Interviewer: What sort of surface does the binder cover?

Designer: A stretch of loops on a pentapeptide repeat-containing protein from Chloroflexota. Small polar residues and acidic side chains are mixed with hydrophobic ones, including an exposed phenylalanine with a lysine nearby. An 86-residue helical minibinder lies across it, mainly using its third and fourth helices. Every structure and binding outcome here is a prediction, and none is measured.

Interviewer: The target sequence is: MANQQPIDLLRQGVNAWNAWRQGNPGAGPDLNEADLSGVDLSGANLNRVNLSGTKMSGAILSKADLSWSSLVGADLSEANLRGANLSGADLSAANLTLADLSNADLSKAVLIDTNLIEADLSEANLTDADLTGAFLGQANFRGTLVTPEQLNKAKSPDDIP

The starting binder is: SKPREEKIKLLSEIGQEVYREGKRKGKTKEEIEKEIREIAYAALNEDEVEELLDYVLKNVKELKMLNTLITALGQVRHKLRKEAEQ

A model of the two together, with the target as the first chain:
């Protein structure tokens, strides 16, 4: 269960959260299974945070730093992740349906069994990302840095325009 | 085999009915996904979840239902793989 103090700080706003992260660089915040629906997290420093199982449907995470975070099984459906840093993040089994990932950095991200149906990945960087078993139906890959070999690991490769 | 094929078809129909009933009762997507996960996890091994995913991807045409089913079943597959690594 999530530690209530970090979630309360996040709900005060990103500036308070970022200031706390800057003052507490050795802290390892654990937001496991937190409900962050409706929270504006744009620009938040969520580097290496445990966000497994979090509820972030429709969350605003534009330009957030989620690098090396755990997002295993998180609900990010319809989230705004435009320009977010997700490099090295573990998104295994996450729900990213209808998410806006345009211009996001997903390099080295683990996207095993991730649902990306109808996600916007235009201009995203998927260099070295692991798409094994991912569901890519109707996702937008215009300008995405990704190889055919990566896409062929996904469950529904034929759905990519 | 026919018994396995019929099991997969039945579980697809159960998942679709869980979705339809949940929507009619006003359940959230998360509540519907959890119910589908519990049924699938109890009934299926990893190989059977893979076959069910194949069946659902081929046969379910309503995109919102498909998204819900795939999210739930993908999470079951992930959990079963993680358990097998122990």
């Amino acid at each position: 269960m999530a530690n209530q103090q970090p979630i309360d700080l996040l709900r005060q706003g990103v500036n308070a959260w970022n200031a706390w992260r800057q003052g507490n660089p050795g802290a390892g915040p654990d937001l496991n299974e937190a409900d962050l629906s409706g929270v504006d997290l744009s620009g938040a420093n969520l580097n290496r945070v445990n966000l497994s199982g979090t509820k972030m449907s429709g969350a605003i995470l534009s330009k957030a730093d989620l690098s090396w975070s755990s997002l295993v099984g998180a609900d990010l459906s319809e989230a705004n992740l435009r320009g977010a840093n997700l490099s090295g993040a573990d998104l295994s089994a996450a729900n990213l349906t209808l998410a806006d990932l345009s211009n996001a950095d997903l390099s080295k991200a683990v996207l095993i069994d991730t649902n990306l149906i109808e996600a916007d990945l235009s201009e995203a960087n998927l260099t070295d990302a692991d798409l094994t078993g991912a569901f890519l139906g109707q996702a937008n890959f215009r300008g995405t840095l990704v190889t055919p070999e990566q896409l062929n690991k996904a469950k529904s490769p034929d759905d990519i325009p | 085999s026919k018994p396995r094929e019929e099991k997969i078809k039945l579980l697809s129909e159960i998942g679709q009915e869980v979705y339809r009933e949940g929507k009619r009762k006003g359940k959230t997507k998360e509540e519907i996904e959890k119910e589908i996960r519990e049924i699938a996890y109890a009934a299926l091994n990893e190989d059977e979840v893979e076959e069910l995913l194949d069946y659902v991807l081929k046969n379910v045409k309503e995109l919102k239902m498909l998204n819900t089913l795939i999210t739930a079943l993908g999470q079951v597959r992930h959990k079963l793989r993680k358990e097998a690594e122990q």

Each candidate is compared with its parent, the best design so far. In binder helix 3, Leu53 and Leu57 both rest against target Phe135, and Leu57 also meets Lys155. Is L53R+L57F tolerated without loss of affinity?

Designer: Yes, with predicted affinity about unchanged, so the parent stays. Both residues still touch Phe135. Arg53 adds a salt bridge to target Asp113 and a hydrogen bond to the Gly133 backbone, while Phe57 extends to target Ser156, Pro157 and Ile160. However, binder Arg77 and Gln75 lose their hydrogen bonds to the target backbone, so gains and losses may cancel.

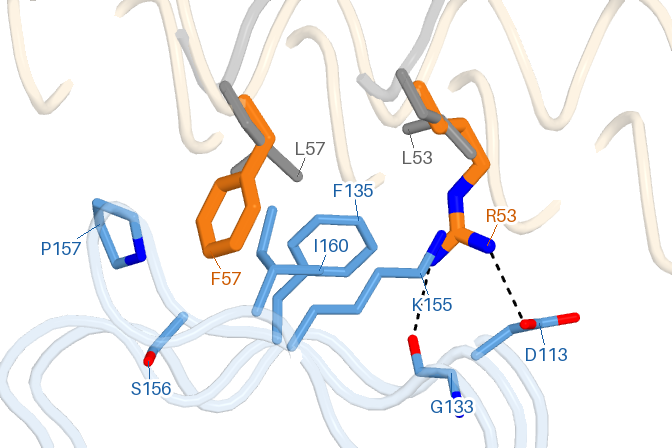
L53R+L57F near target Asp113, Phe135 and Lys155, with old side chains gray, new ones orange and target residues blue. Only one of the repeated predictions is pictured each time, with dashes for its possible hydrogen bonds; the text follows the consensus of the predictions, so the two can differ.

Interviewer: Binder Gly74, in helix 4, just grazes target Asp113 and Phe135. What would you anticipate from G74R?

Designer: A steep decline in predicted binding. No reliable bound arrangement emerges. Glycine probably lets the helix lie close to the target, leaving no room for arginine even with an acidic partner nearby.

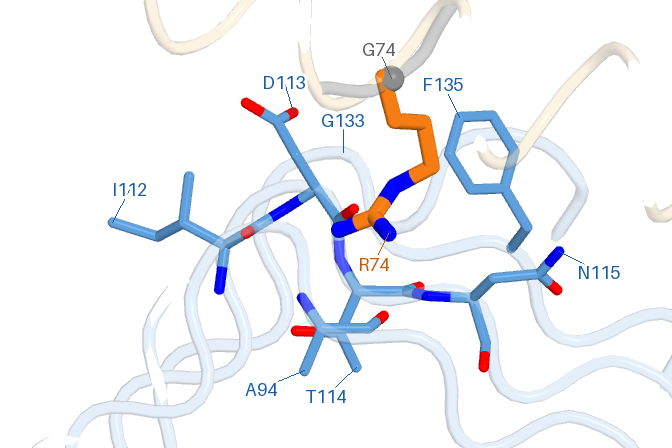
G74R laid onto the parent's pose, near target Asp113, Asn115 and Phe135.

Interviewer: Binder Ile70, a turn earlier, leans on target Phe135. Rate I70S as positive, negative or null for affinity.

Designer: Null, most likely, according to the prediction, and it isn't kept. Ser70 still touches Phe135 and gains a hydrogen bond to target Asn115, while binder Leu57 loses contact with Phe135. The polar bond may make up for reduced hydrophobic packing.

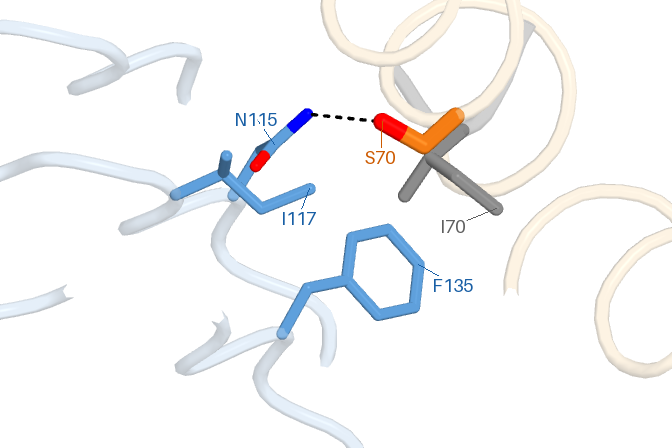
I70S with target Asn115, Ile117 and Phe135.

Interviewer: Binder Leu57 lies against target Phe135 and Lys155, and His78 in helix 4 against target Ala93. If we swap in L57T+H78N, does the binder hold on any differently?

Designer: Yes, it is predicted to lose much of its hold, with no dependable placement on the target. Both replacements are smaller and polar, so they may give up packing, but neither can be blamed individually.

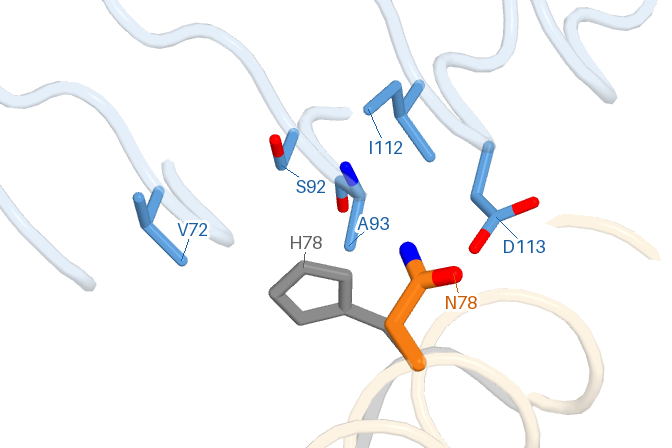
H78N laid onto the parent's pose, near target Val72, Ser92 and Ala93.

Interviewer: Return to binder Ile70, beside target Phe135. Pick the word for binding with I70R: stronger or weaker?

Designer: Much weaker, as computed, and the complex is too uncertain to read contacts from. A long, charged side chain probably fits poorly into the partly hydrophobic space by target Phe135 and Ile117.

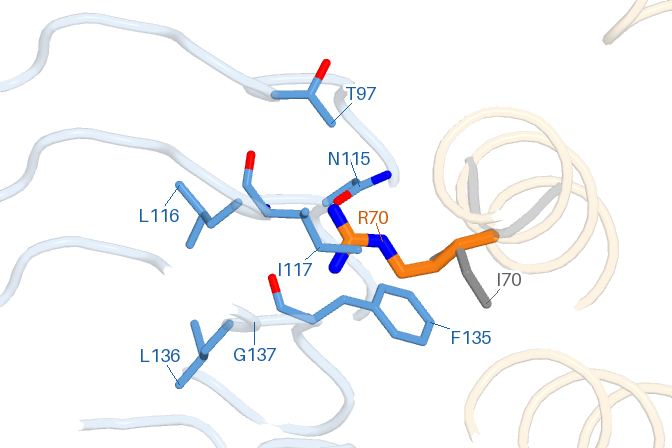
I70R laid onto the parent's pose, among target Asn115, Ile117 and Phe135.

Interviewer: Glu50, in binder helix 3, forms a salt bridge with target Lys155. Is E50S tolerated?

Designer: No, predicted affinity drops, and the binder's position becomes uncertain. Serine is short and neutral, so losing the charge pair is a plausible cause in this parent.

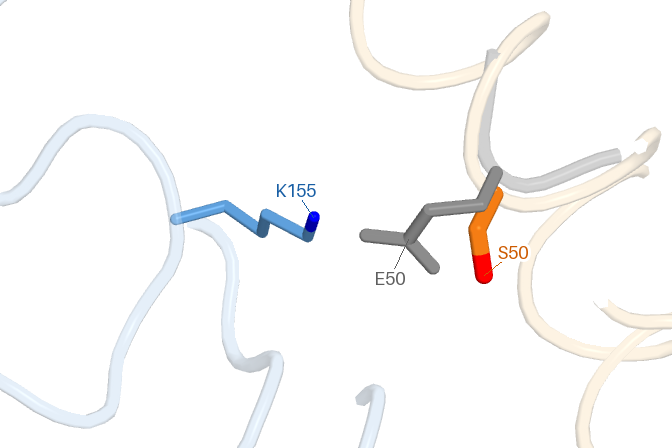
E50S with target Lys155.

Interviewer: In binder helix 4, Arg77 and Arg81 both form salt bridges with target Asp113. Arg77 also hydrogen-bonds to the target's Gly133 backbone and sits near the like charge of Lys155. What would you expect from R77E+R81P?

Designer: A large decline in modelled binding, without a trustworthy complex. Glutamate would put a negative charge near Asp113, while proline removes the other salt bridge and may distort the helix. Either or both could be responsible.

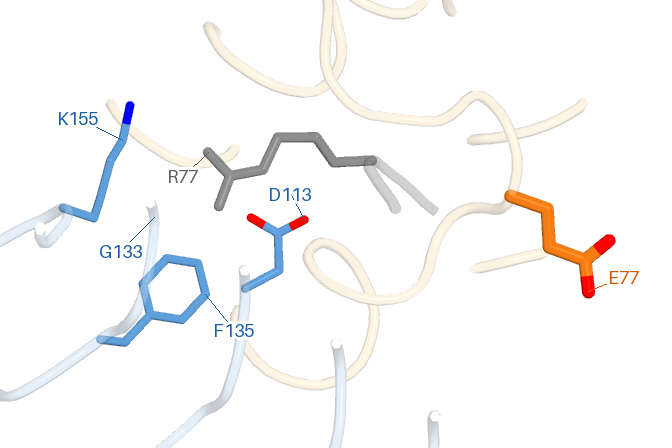
R77E laid onto the parent's pose, near target Asp113, Gly133 and Lys155.

Interviewer: I70F puts an aromatic ring where binder Ile70 meets target Phe135. Positive, negative or null?

Designer: Negative, most likely, and by a wide predicted margin. No convincing pose appears. Since serine is tolerated here while arginine and phenylalanine are not, size seems to matter more than hydrophobicity.

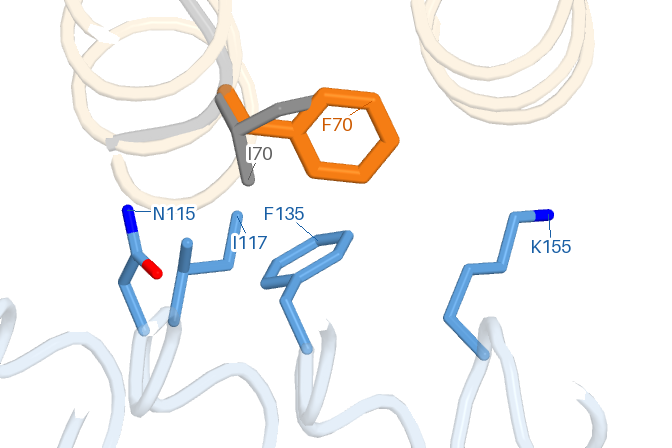
I70F laid onto the parent's pose, near target Asn115, Ile117 and Phe135.

Interviewer: Binder His78 touches target Ala93. With H78Y, does the binder hold on any differently?

Designer: Yes, it is predicted to hold on better, and this candidate becomes the parent. Tyr78 keeps the Ala93 contact and also reaches target Val72, Ser92 and Asp113. The larger ring probably covers this patch of fairly small side chains more fully.

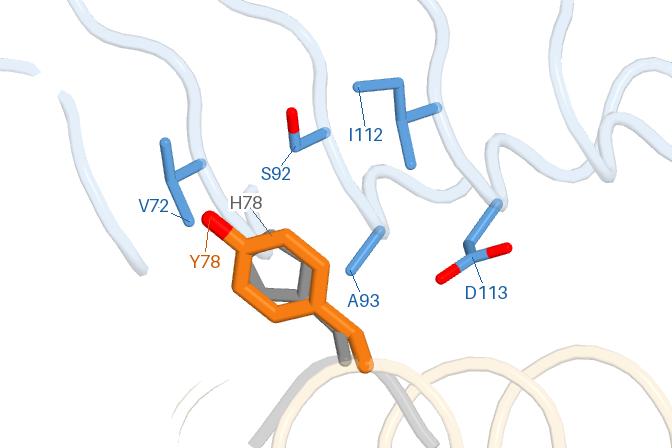
H78Y with target Val72, Ser92, Ala93 and Asp113.

Interviewer: With Tyr78 in place, R77T replaces the binder arginine that bonds to target Asp113 and the Gly133 backbone. Stronger or weaker?

Designer: Far weaker in the prediction, with no settled binding geometry. Threonine has neither the charge nor the reach for those bonds. Binder Arg81 is still present, which suggests it cannot stand in for Arg77.

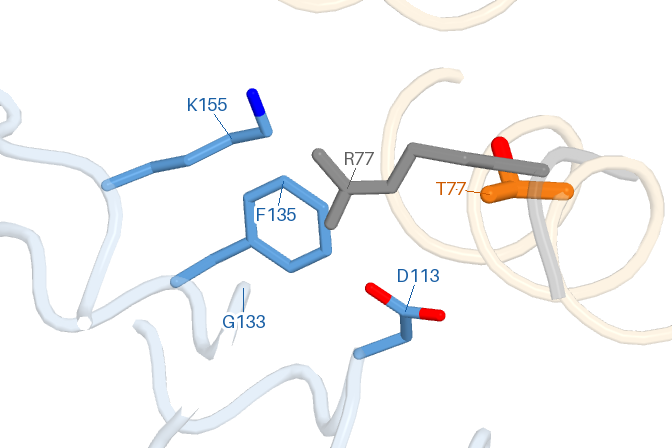
R77T with target Asp113, Gly133, Phe135 and Lys155.

Interviewer: In this parent's helix 4, Leu63 rests on target Glu118, while Thr71 touches target Asn95 and hydrogen-bonds to Asn115. Is L63H+T71S tolerated without loss of affinity?

Designer: No, computed affinity falls sharply, and the new contacts can't be assigned. Serine keeps a hydroxyl but lacks the methyl that may help pack and orient it, while histidine alters shape and polarity at the start of the helix. Their effects can't be separated here.

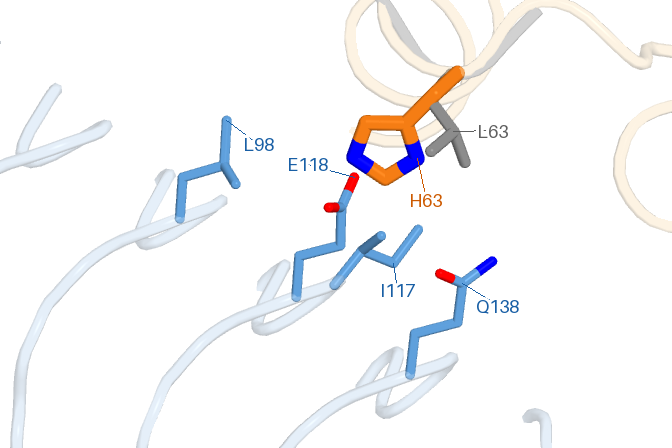
L63H laid onto the parent's pose, near target Leu98, Glu118 and Gln138.

Interviewer: Binder Glu50 still pairs with target Lys155. What outcome would you anticipate for E50L?

Designer: A large predicted decline, with no clear docking position. Leucine removes the salt bridge and puts a greasy group near a charged one, probably an awkward match.

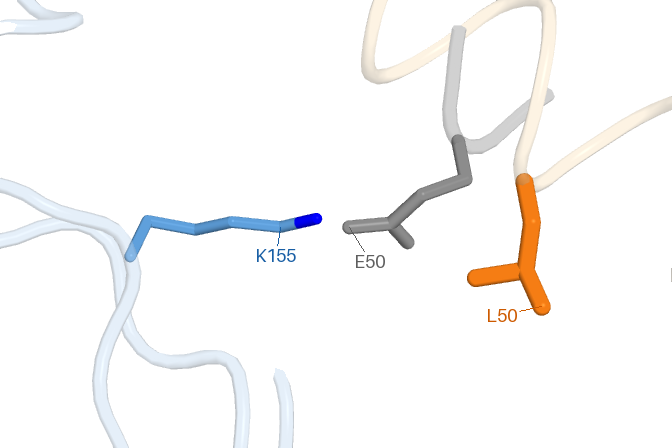
E50L with target Lys155.

Interviewer: Binder Leu53 sits against target Phe135. How do you rate L53A for affinity?

Designer: Positive, most likely, with a large predicted gain, so it joins Tyr78 in the parent. Ala53 still touches Phe135. Binder Ile70 now meets target Asn115, and binder Arg77 and Arg81 pack against Asp113, although binder Leu57 loses contact with Lys155. Trimming the side chain may let helix 4 settle closer. The earlier candidate with bulky Arg53 may have broken even through its extra bonds or its accompanying change.

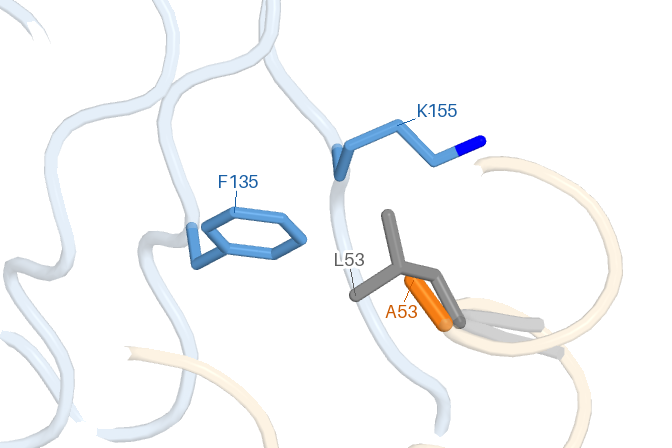
L53A with target Phe135 and Lys155.

Interviewer: Binder Gly74 now brushes target Ala93, Asp113 and Phe135. If we swap in G74L, does the hold change?

Designer: Yes, the modelled hold is far poorer. Leu74 does contact target Asp113, Asn115 and Phe135, but the packing just gained by binder Ile70, Arg77 and Arg81 disappears. Leucine seems to prop the helix away from the target, which fits the result for arginine here too.

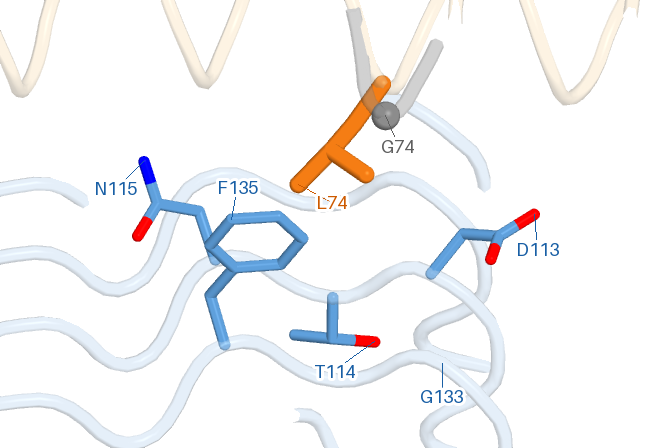
G74L with target Asp113, Asn115 and Phe135.

Interviewer: Lys61, in a binder loop, touches target Pro161, and Leu66 in helix 4 touches target Ile160. Is binding stronger or weaker with K61M+L66M?

Designer: Neither; it is predicted to be about equal, and the parent stays. Met61 has no consistent partner. Met66 meets target Ile117, while binder Ile70 loses contact with Ile117 and Asn115. The packing appears to be redistributed without net benefit.

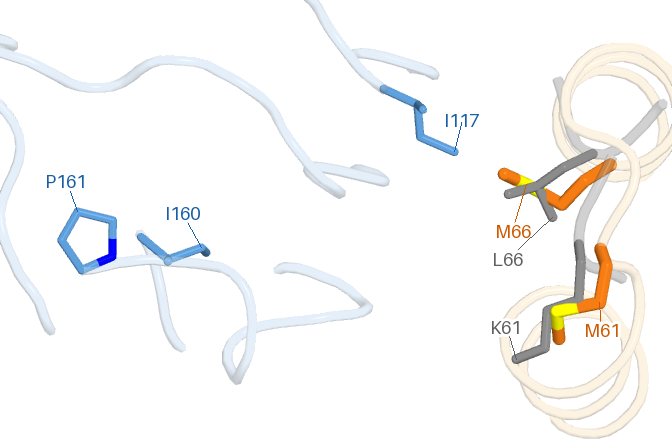
K61M+L66M with target Ile117, Ile160 and Pro161.

Interviewer: Asn67, in binder helix 4, lies against target Thr97 and has a backbone hydrogen bond with Asn115. Is N67Y tolerated?

Designer: Yes, and predicted affinity even improves, so the change is carried forward. Tyr67 keeps both interactions, spreads over target Leu98, Ile117 and Glu118, and hydrogen-bonds to Glu118. Binder Leu63 loses its packing against that glutamate. Tyrosine probably suits this mixed patch by offering a ring to the hydrophobic residues and a hydroxyl to the acid.

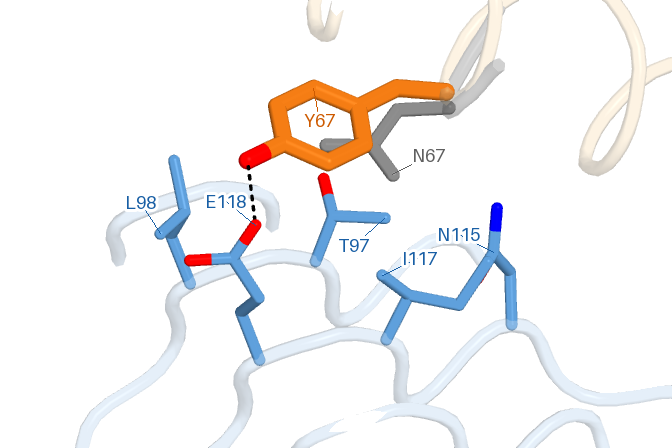
N67Y with target Thr97, Leu98, Ile117 and Glu118.

Interviewer: Binder Leu63 now only skims target Glu118, while binder Glu50 packs against Lys155 and forms its salt bridge. What would you anticipate from E50S+L63R?

Designer: An improvement in predicted binding, and both changes are kept. Arg63 forms a salt bridge with Glu118, Ser50 hardly reaches Lys155, and binder Arg77 gains a hydrogen bond to the target's Gly133 backbone. Since E50S alone is unfavorable in an earlier parent, the new charge pair may outweigh the lost one. Neither change is isolated in this background, though, so the credit belongs to the pair.

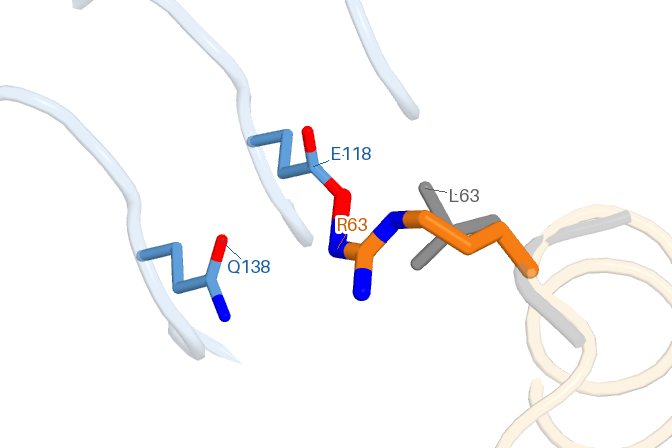
L63R with target Glu118 and Gln138.

Interviewer: Which design ranks highest overall?

Designer: The one carrying E50S+L53A+L63R+N67Y+H78Y. Its predicted binding is far better than the starting design's, and its interface is modelled with confidence. Its sequence is: SKPREEKIKLLSEIGQEVYREGKRKGKTKEEIEKEIREIAYAALNEDEVSELADYVLKNVKERKMLYTLITALGQVRYKLRKEAEQ

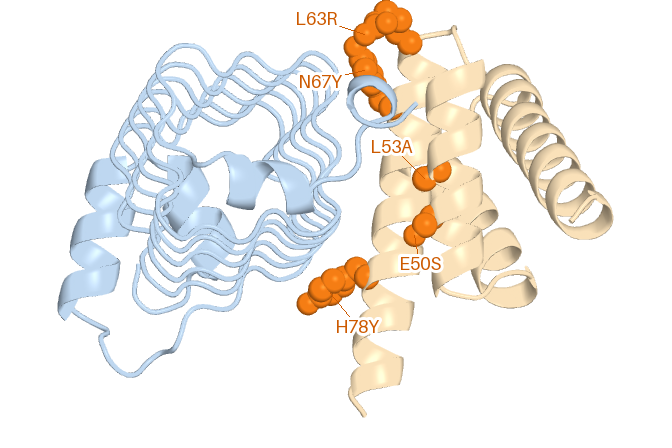
The whole final complex, with the target pale blue, the binder pale orange and side chains that differ from the start as orange spheres.

Interviewer: So what does this target want from a binder?

Designer: The predictions favor a closely seated helix 4 with positive charges toward both ends: binder Arg63 facing target Glu118, and binder Arg77 and Arg81 facing target Asp113. Of those, Arg77 has the clearest individual support. Between them, they favor tyrosines at binder position 67, over target Leu98, Ile117 and Glu118, and at position 78, over target Val72, Ser92 and Ala93. Binder Thr71 supplies a hydrogen bond to target Asn115, and binder Leu57 covers Phe135, though neither is changed on its own.

Around target Phe135, the predictions favor modest size: alanine at binder position 53, glycine at 74, and isoleucine or serine at 70. They argue against bulk at 70 or 74 and against replacing Arg77 with a short or acidic residue. Giving up binder Glu50 on its own is also disfavored, and serine there fares well only in the design that also pairs Arg63 with target Glu118.